# Editing a nanobody against an AAA domain-containing protein

The target is an AAA domain-containing protein from Actinomycetota, or possibly one domain of it. The site is a largely hydrophobic surface formed by helices and adjoining loops.

Target sequence: MSASETTVLAISLQKGGVGKTTTAINLGAALAELGFRTLIIDLDPQGNASSGLGVRPPEDAPTIADVLRREETLDSIIEPTAEKNLFVAPAPTGQMLAEVEAQLVAEMFPQPRLKDAIDACRDDWDYVLLDCPPTLGRLTVNAFMAADAILAPVQCQYFALEGLRDLSDVVKQVRSALNPNLEIAHYLLTMSEGSKKLSSEVEAELRSAYGDKVFRSSIPYNVKLAEAPSMERSVLKHASTSKGAKAYRDVAKELSHGRTPKAR

Starting nanobody: QVQLQESGGGLVQAGGSLRLSCAASGSTSKLNAMGWYRQAPGKQRELVAAILLDFLITYANSVKGRFTISRDNAANTVYLQMNSLKPEDTAVYYCNVERFLPGFRTDSYWGQGTQVTVSS

Structure prediction before any mutation:
């Protein structure tokens, strides 16, 4: 087994983004449990990845907003979580990410702010997971400019494939103009109810269209996944034997197959 | 090597509408961003609206809900539909088009400007 380079994954879904932040937290925790040094970058104005792991910076502490304004380095804002190998670059409280979005709007040409910040400390990490905003705006473009690949959580429901088409169109544009290596490399079925006919039909359709890019494991509906953020921990710590915990561990093993953590 | 032809400005009463057009010609492949800036007397030029990458549309807060930007890729033309015009919208409006280059660089092209005057 050889050491691998850092992998930067944007976790993104357009419309009805149930499962995006849950996947960032729990896939991140599962990778960390496997020994990979894992950073979650919280780019969502709601800050749910940060608070869901118990990271609440003081009002005057620097956050990802200051990094995007090029006023702080990424390394200077990273906080440990209670879970070994799992770290967070926290979102600010209040309206600060909305203010950053407004500042980025003033730029005709999107600057690679997040990419530059990650590149300055890239070698410190095995995985960097970008918990993208729910909209396809300037913050999301910045994340896609920085990412090696996109992981798309896909809820098993009738409109799921329509939302993926929209995401795919945006990804093609970003690849063509800003990040030539970007693709949707991973599809993760979430909220799977395997015995329901509609869920099975959506799953079969996705696997037919995207083949090996669809994770073999899917994330079942599991109440423990919904409970874990209020306990400020991943489902792996909150309910280690639950179906949700097992599913994210299986996804992490599939994602990291053939890789070993970097030497420390 | 990109020429921009602006049209559609003029004098209009408050509450009225105008539609600006900007047609690009010459070496027009891969024009990744098209938009409009404006400059009022004594003020700095400001971005009004832009389309990036055929999907990312932005507006200045002062024009949201009143102005609509669109483009026709076959014609290499960007439009600005300006409704519910106010005297504060009086400015010279400039078309700007950018081609994105490797290394996060751009070629940037500007129109000569078209005057929009909104009377009270």

Numbering runs sequentially along each chain, without an antibody scheme. All structures, and all verdicts on binding, are computed rather than measured.

At the start, target loop residue Met108 sits among binder Ala33, Tyr37, Ala50, Leu52, Asn96 and Glu98. The binder's CDR3 covers the neighbouring target Phe109 and Pro110, while CDR2 reaches the target helix spanning Val170 to Leu178.

## 1. Phe55Pro and Phe100Tyr

With Phe55Pro in CDR2 and Phe100Tyr in CDR3, predicted affinity falls sharply. Binder Phe55 originally rests against target Val170 and Gln173, and Phe100 against target Phe109, Pro110 and Leu178. The variant cannot be placed reliably. Proline removes an aromatic face and tyrosine brings a hydroxyl to a nonpolar patch, so either could be responsible.

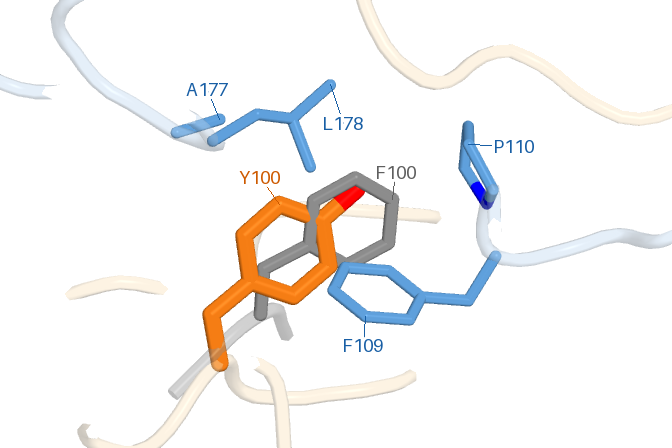
Phe100Tyr, with the old side chain gray, the new one orange, and target Phe109, Pro110, Ala177 and Leu178 blue. Each close-up shows one of several predicted models, with close polar atoms joined by dashes; some don't hold up in repeat predictions, and the text doesn't count them.

## 2. Glu98Gln and Arg105Leu

The CDR3 edits Glu98Gln and Arg105Leu are predicted to be helpful, and both are carried forward. Binder position 98 still meets target Met108, and 105 still only grazes target Phe109, so the contacts do not explain the gain. Removing charges beside a hydrophobic loop may lower the cost of shedding water.

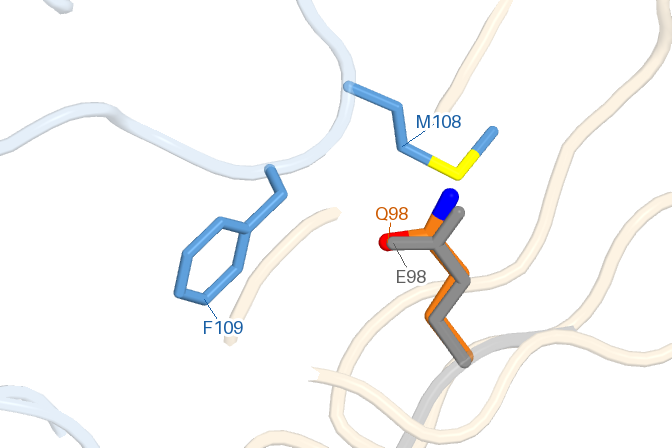
Glu98Gln beside target Met108 and Phe109.

## 3. Leu53Pro and Leu105Thr

The variant carrying Leu53Pro in CDR2 and Leu105Thr in CDR3 is predicted to bind much more weakly than the best design so far. Both leucines make only glancing contact, Leu53 with the target helix around Val174 and Leu105 with target Phe109. No dependable pose emerges, though proline could plausibly distort the CDR2 backbone.

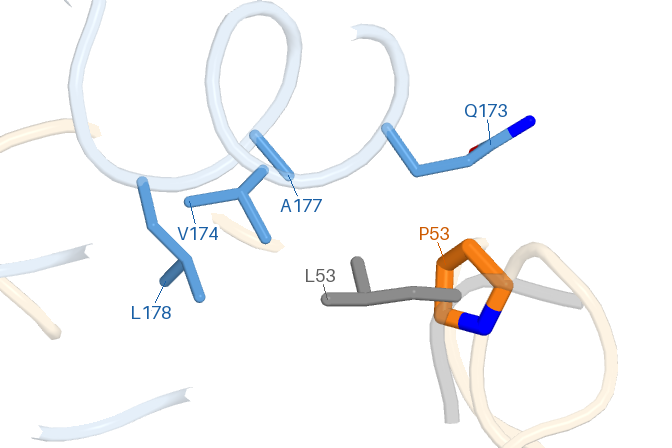
Leu53Pro laid onto the earlier design's pose, near target Gln173, Val174, Ala177 and Leu178.

## 4. Tyr59Leu and Phe100Met

Predicted affinity decreases greatly with Tyr59Leu in CDR2 and Phe100Met in CDR3. Binder position 59 loses its faint contact with target Val105. Met100 keeps target Phe109 and Leu178 but exchanges Pro110 for Ala177. Despite some new CDR2 contacts, binder Leu52 leaves target Met108 and binder Phe104 leaves target Phe109, suggesting a poorer fit around the loop.

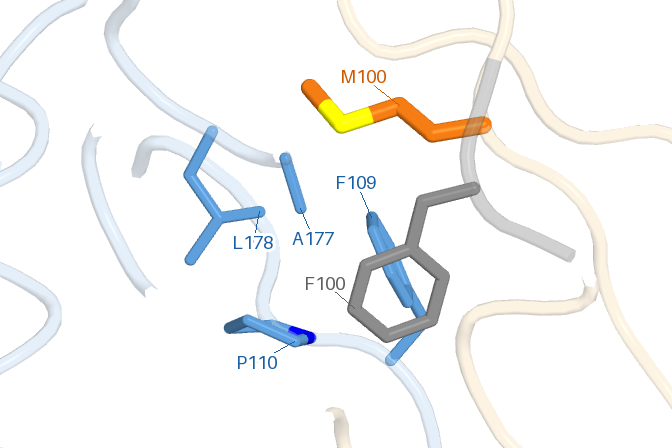
Phe100Met among target Phe109, Pro110, Ala177 and Leu178.

## 5. Ala33Val and Leu56Gln

Ala33Val in CDR1 and Leu56Gln in CDR2 are expected to reduce affinity severely. Beforehand, binder Ala33 touches target Met108 and Leu56 lies against target Gly137; afterwards, the arrangement is uncertain. Valine may crowd the methionine, while glutamine may bury an amide without a partner.

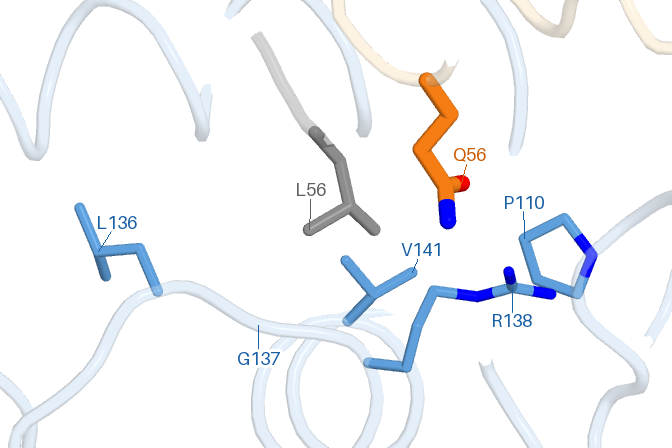
Leu56Gln near target Leu136, Gly137, Arg138 and Val141.

## 6. Phe100Ser and Leu105Tyr

Together, Phe100Ser and Leu105Tyr in CDR3 are predicted to be harmful. Binder Ser100 retains target Phe109 but no longer reaches Pro110 or Leu178, and Tyr105 finds no lasting partner. The surrounding contacts shift as in variant 4. A small polar side chain probably leaves bare the hydrophobic surface that the ring covered.

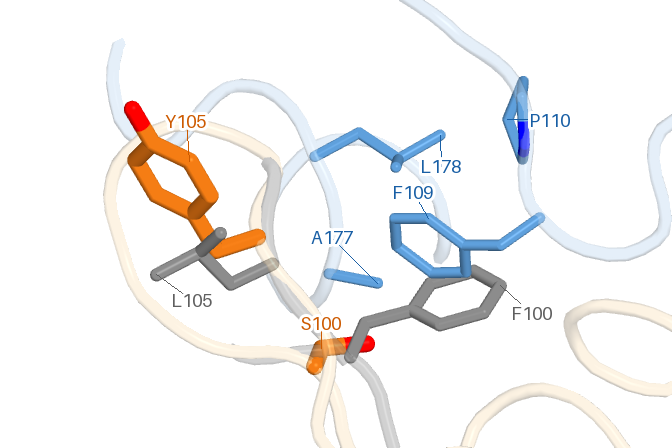
Phe100Ser and Leu105Tyr with target Phe109, Pro110, Ala177 and Leu178.

## 7. Leu53His and Leu56Asn

When CDR2 takes Leu53His and Leu56Asn, predicted affinity falls steeply. Binder Leu53 had skimmed the target helix from Gln173 to Leu178, and Leu56 had covered target Gly137. The new contacts cannot be assigned, but both replacements are more polar, which may suit these mostly nonpolar surfaces poorly.

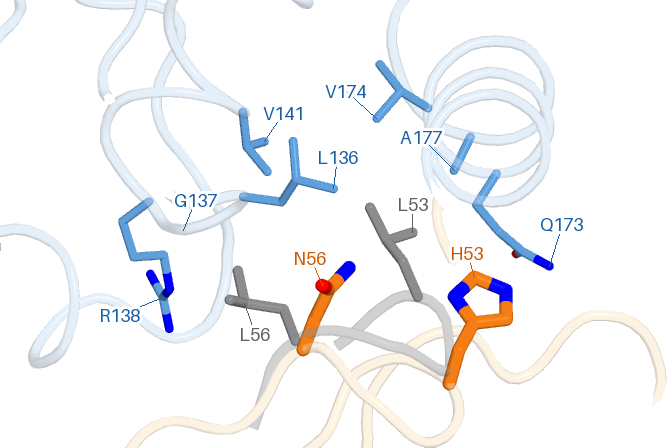
Leu53His and Leu56Asn laid onto the earlier design's pose, near target Gly137, Arg138, Gln173 and Val174.

## 8. Ala33Ile and Phe104Val

Ala33Ile in CDR1 with Phe104Val in CDR3 is predicted to be very harmful. In the best design so far, binder Phe104 spans target Phe109, Pro112, Lys115 and Met145, a stretch probably too wide for valine. Isoleucine at 33, like valine earlier, may crowd target Met108. Without a trustworthy model of the complex, both ideas remain tentative.

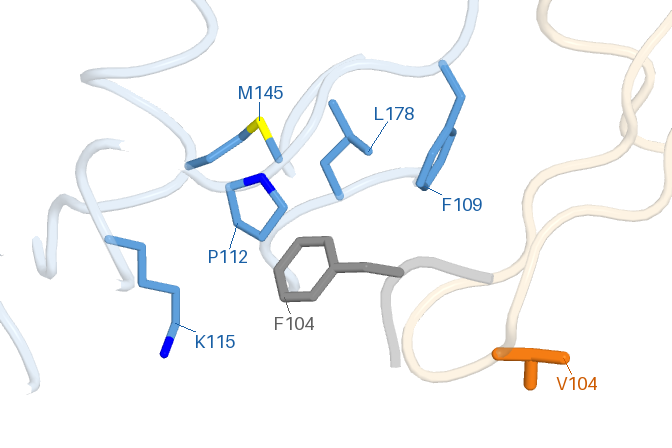
Phe104Val laid onto the earlier design's pose, among target Phe109, Pro112, Lys115 and Met145.

## 9. Leu52Asn and Leu105Ser

With Leu52Asn in CDR2 and Leu105Ser in CDR3, the nanobody is predicted to bind far more weakly. Its placement becomes unclear. Binder Leu52 had contacted target Met108, Pro110 and Arg138, whereas Leu105 merely brushed target Phe109. Polarity at the more central position 52 is thus the likelier cause, although it is not tested alone.

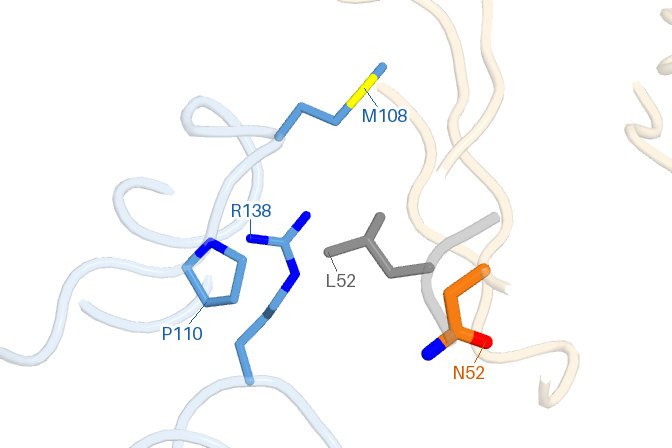
Leu52Asn laid onto the earlier design's pose, beside target Met108, Pro110 and Arg138.

## 10. Leu56Gln and Phe104Ile

A large decrease in predicted affinity follows Leu56Gln in CDR2 and Phe104Ile in CDR3. The edits replace the leucine over target Gly137 and the ring beside target Pro112 and Met145, and no convincing pose results. Hydrophobicity alone may not suffice at 104, but Leu56Gln also appears in variant 5 and could account for the loss.

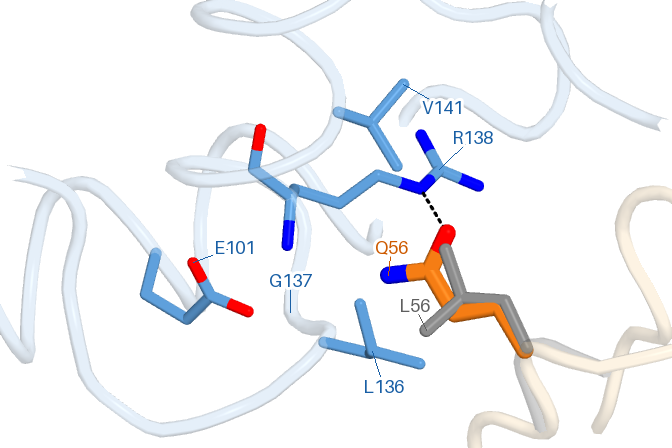
Leu56Gln with target Glu101, Leu136, Gly137, Arg138 and Val141.

## 11. Phe100Tyr and Phe104Lys

The CDR3 pair Phe100Tyr and Phe104Lys is expected to reduce affinity greatly. Binder Tyr100 holds target Phe109 but loses Pro110 and Leu178, while Lys104 keeps none of the old ring's contacts. A new backbone hydrogen bond links binder Asp54 with target Gln173, apparently too little to offset the lost hydrophobic burial.

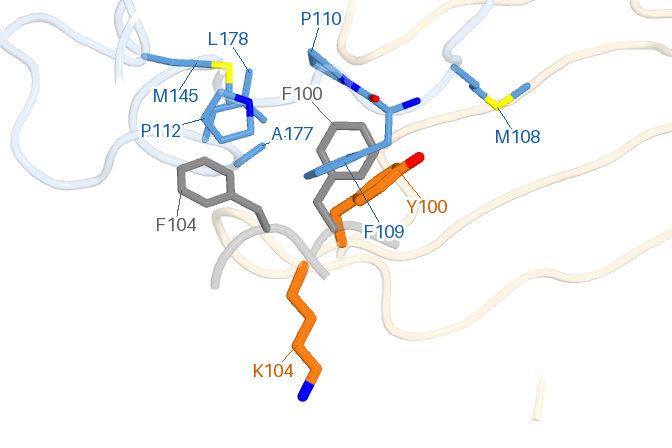
Phe100Tyr and Phe104Lys near target Phe109, Pro110, Pro112, Met145 and Leu178.

## 12. Asn32Arg and Phe100Ile

Predicted affinity decreases with Asn32Arg in CDR1 and Phe100Ile in CDR3. Where binder Asn32 hardly reached target Ala177, arginine lies against it and hydrogen-bonds to target Gln173. Ile100, however, keeps only target Phe109, and binder Phe104 shifts from Phe109 to Leu178. Losing the ring may outweigh the added polar contact.

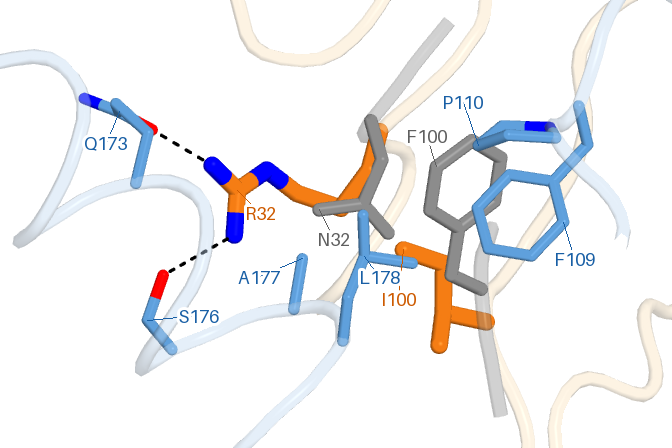
Asn32Arg and Phe100Ile with target Phe109, Pro110, Gln173, Ala177 and Leu178.

## 13. Leu52Ile and Thr58Ile

The variant with Leu52Ile and Thr58Ile, both in CDR2, is predicted to bind more tightly and becomes the best design so far. Binder Ile52 keeps target Met108 while giving up Pro110 and Arg138. Ile58 meets target Val105 and Arg138, just as threonine did. These contacts offer no clear explanation, though isoleucine preserves the nonpolar character at 52 and its branching might steady the backbone.

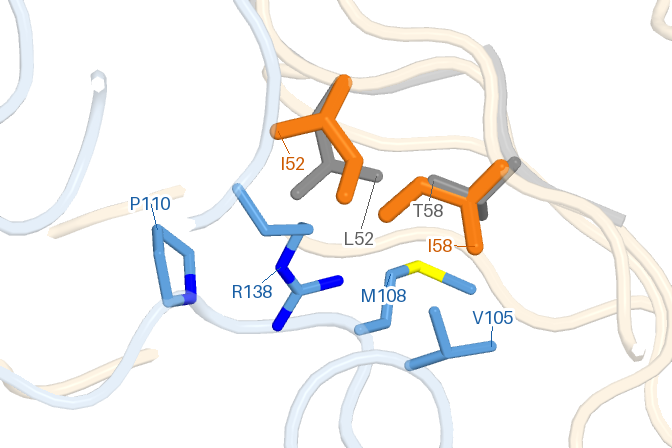
Leu52Ile and Thr58Ile beside target Val105, Met108, Pro110 and Arg138.

## 14. Gln98Phe and Phe100Tyr

Gln98Phe and Phe100Tyr in CDR3 are predicted to be strongly harmful. The contacts would not suggest it: binder Phe98 keeps target Met108 and adds Phe109, while Tyr100 retains the old ring's partners and hydrogen-bonds to the Met108 backbone. Crowding at 98 or the cost of burying a hydroxyl might explain the loss.

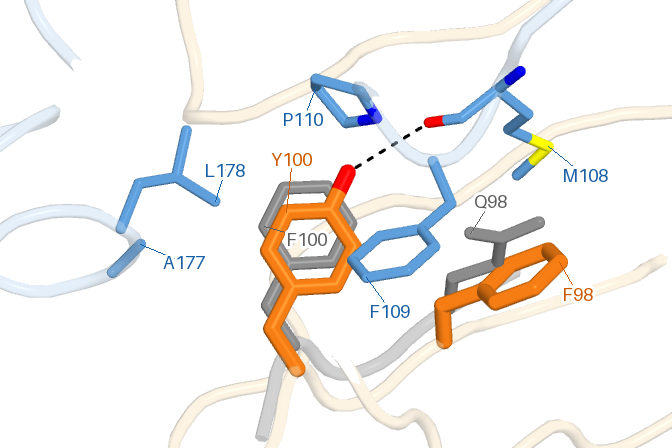
Gln98Phe and Phe100Tyr around target Met108, Phe109, Pro110 and Leu178.

## 15. Ile58Ser and Thr106Val

Predicted affinity rises with Ile58Ser in CDR2 and Thr106Val in CDR3, and both are kept. Binder Ser58 still touches target Val105 and now hydrogen-bonds to target Arg138. Val106 stays against target Phe109, with a methyl replacing threonine's hydroxyl. Binder Leu53 also settles against target Gln173 and Val174, and framework Leu47 gains target Glu107. The hydrogen bond, the greasier neighbour for Phe109, or both may contribute.

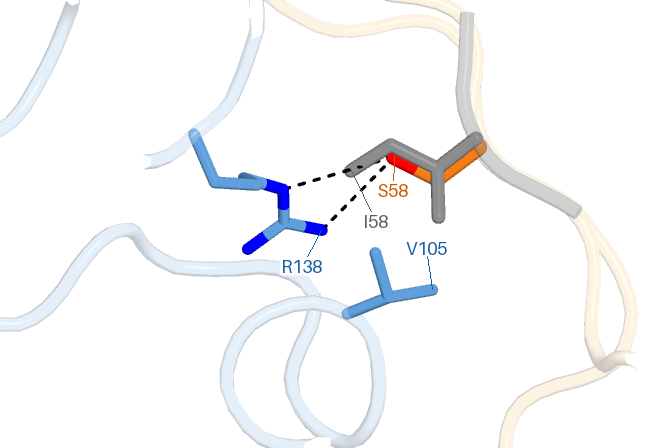
Ile58Ser next to target Val105 and Arg138.

## 16. Leu53Tyr and Phe100Ser

Leu53Tyr in CDR2 and Phe100Ser in CDR3 are expected to reduce affinity. Binder Tyr53 trades target Gln173, Val174 and Leu178 for Phe109 and Ala177, and Ser100 again keeps only Phe109. New hydrogen bonds appear elsewhere, but neither edited residue now covers target Leu178, and binder Ala33 loses target Met108. The lost nonpolar contact probably matters more.

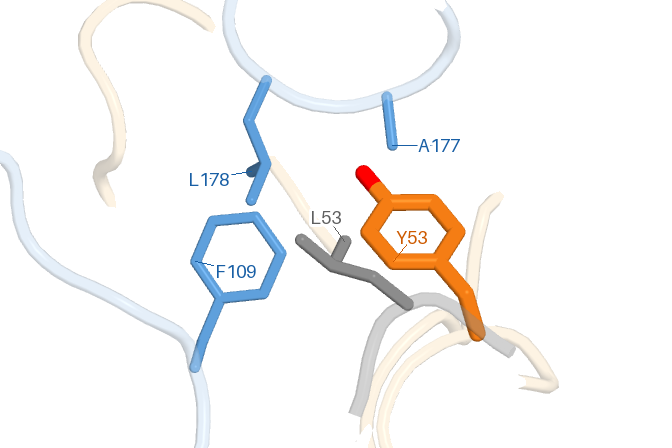
Leu53Tyr, with the old binder laid onto the new pose, near target Phe109, Ala177 and Leu178.

## What this target wants from a binder

The overall best is variant 15, which carries Leu52Ile, Thr58Ser, Glu98Gln, Arg105Leu and Thr106Val relative to the start. It is predicted to bind much more tightly than the starting nanobody, with a confidently modelled interface.

Final nanobody: QVQLQESGGGLVQAGGSLRLSCAASGSTSKLNAMGWYRQAPGKQRELVAAIILDFLISYANSVKGRFTISRDNAANTVYLQMNSLKPEDTAVYYCNVQRFLPGFLVDSYWGQGTQVTVSS

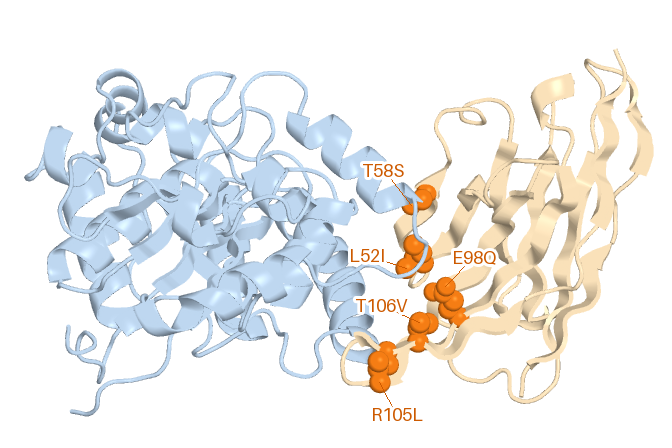
The final complex, with the target pale blue, the binder pale orange and side chains that differ from the start as orange spheres.

The predictions favor a snug, uncharged pocket for target Met108, including a small Ala33, an aliphatic residue at 52 and glutamine at 98. Around target Phe109 they favor phenylalanines at binder 100 and 104, supported by Val106, with Leu105 at the margin. In CDR2, nonpolar Leu53, Phe55 and Leu56 cover the target surface near Val174 and Gly137, while Ser58 offers a hydroxyl to target Arg138.

The predictions argue against replacing either CDR3 phenylalanine, enlarging binder 33 or 98, putting proline at 53 or 55, or making 52, 53 or 56 polar. Because every variant pairs its edits, these individual preferences are inferences. Overall, the favored designs keep the hydrophobic core covered and add a hydrogen bond only where that coverage survives.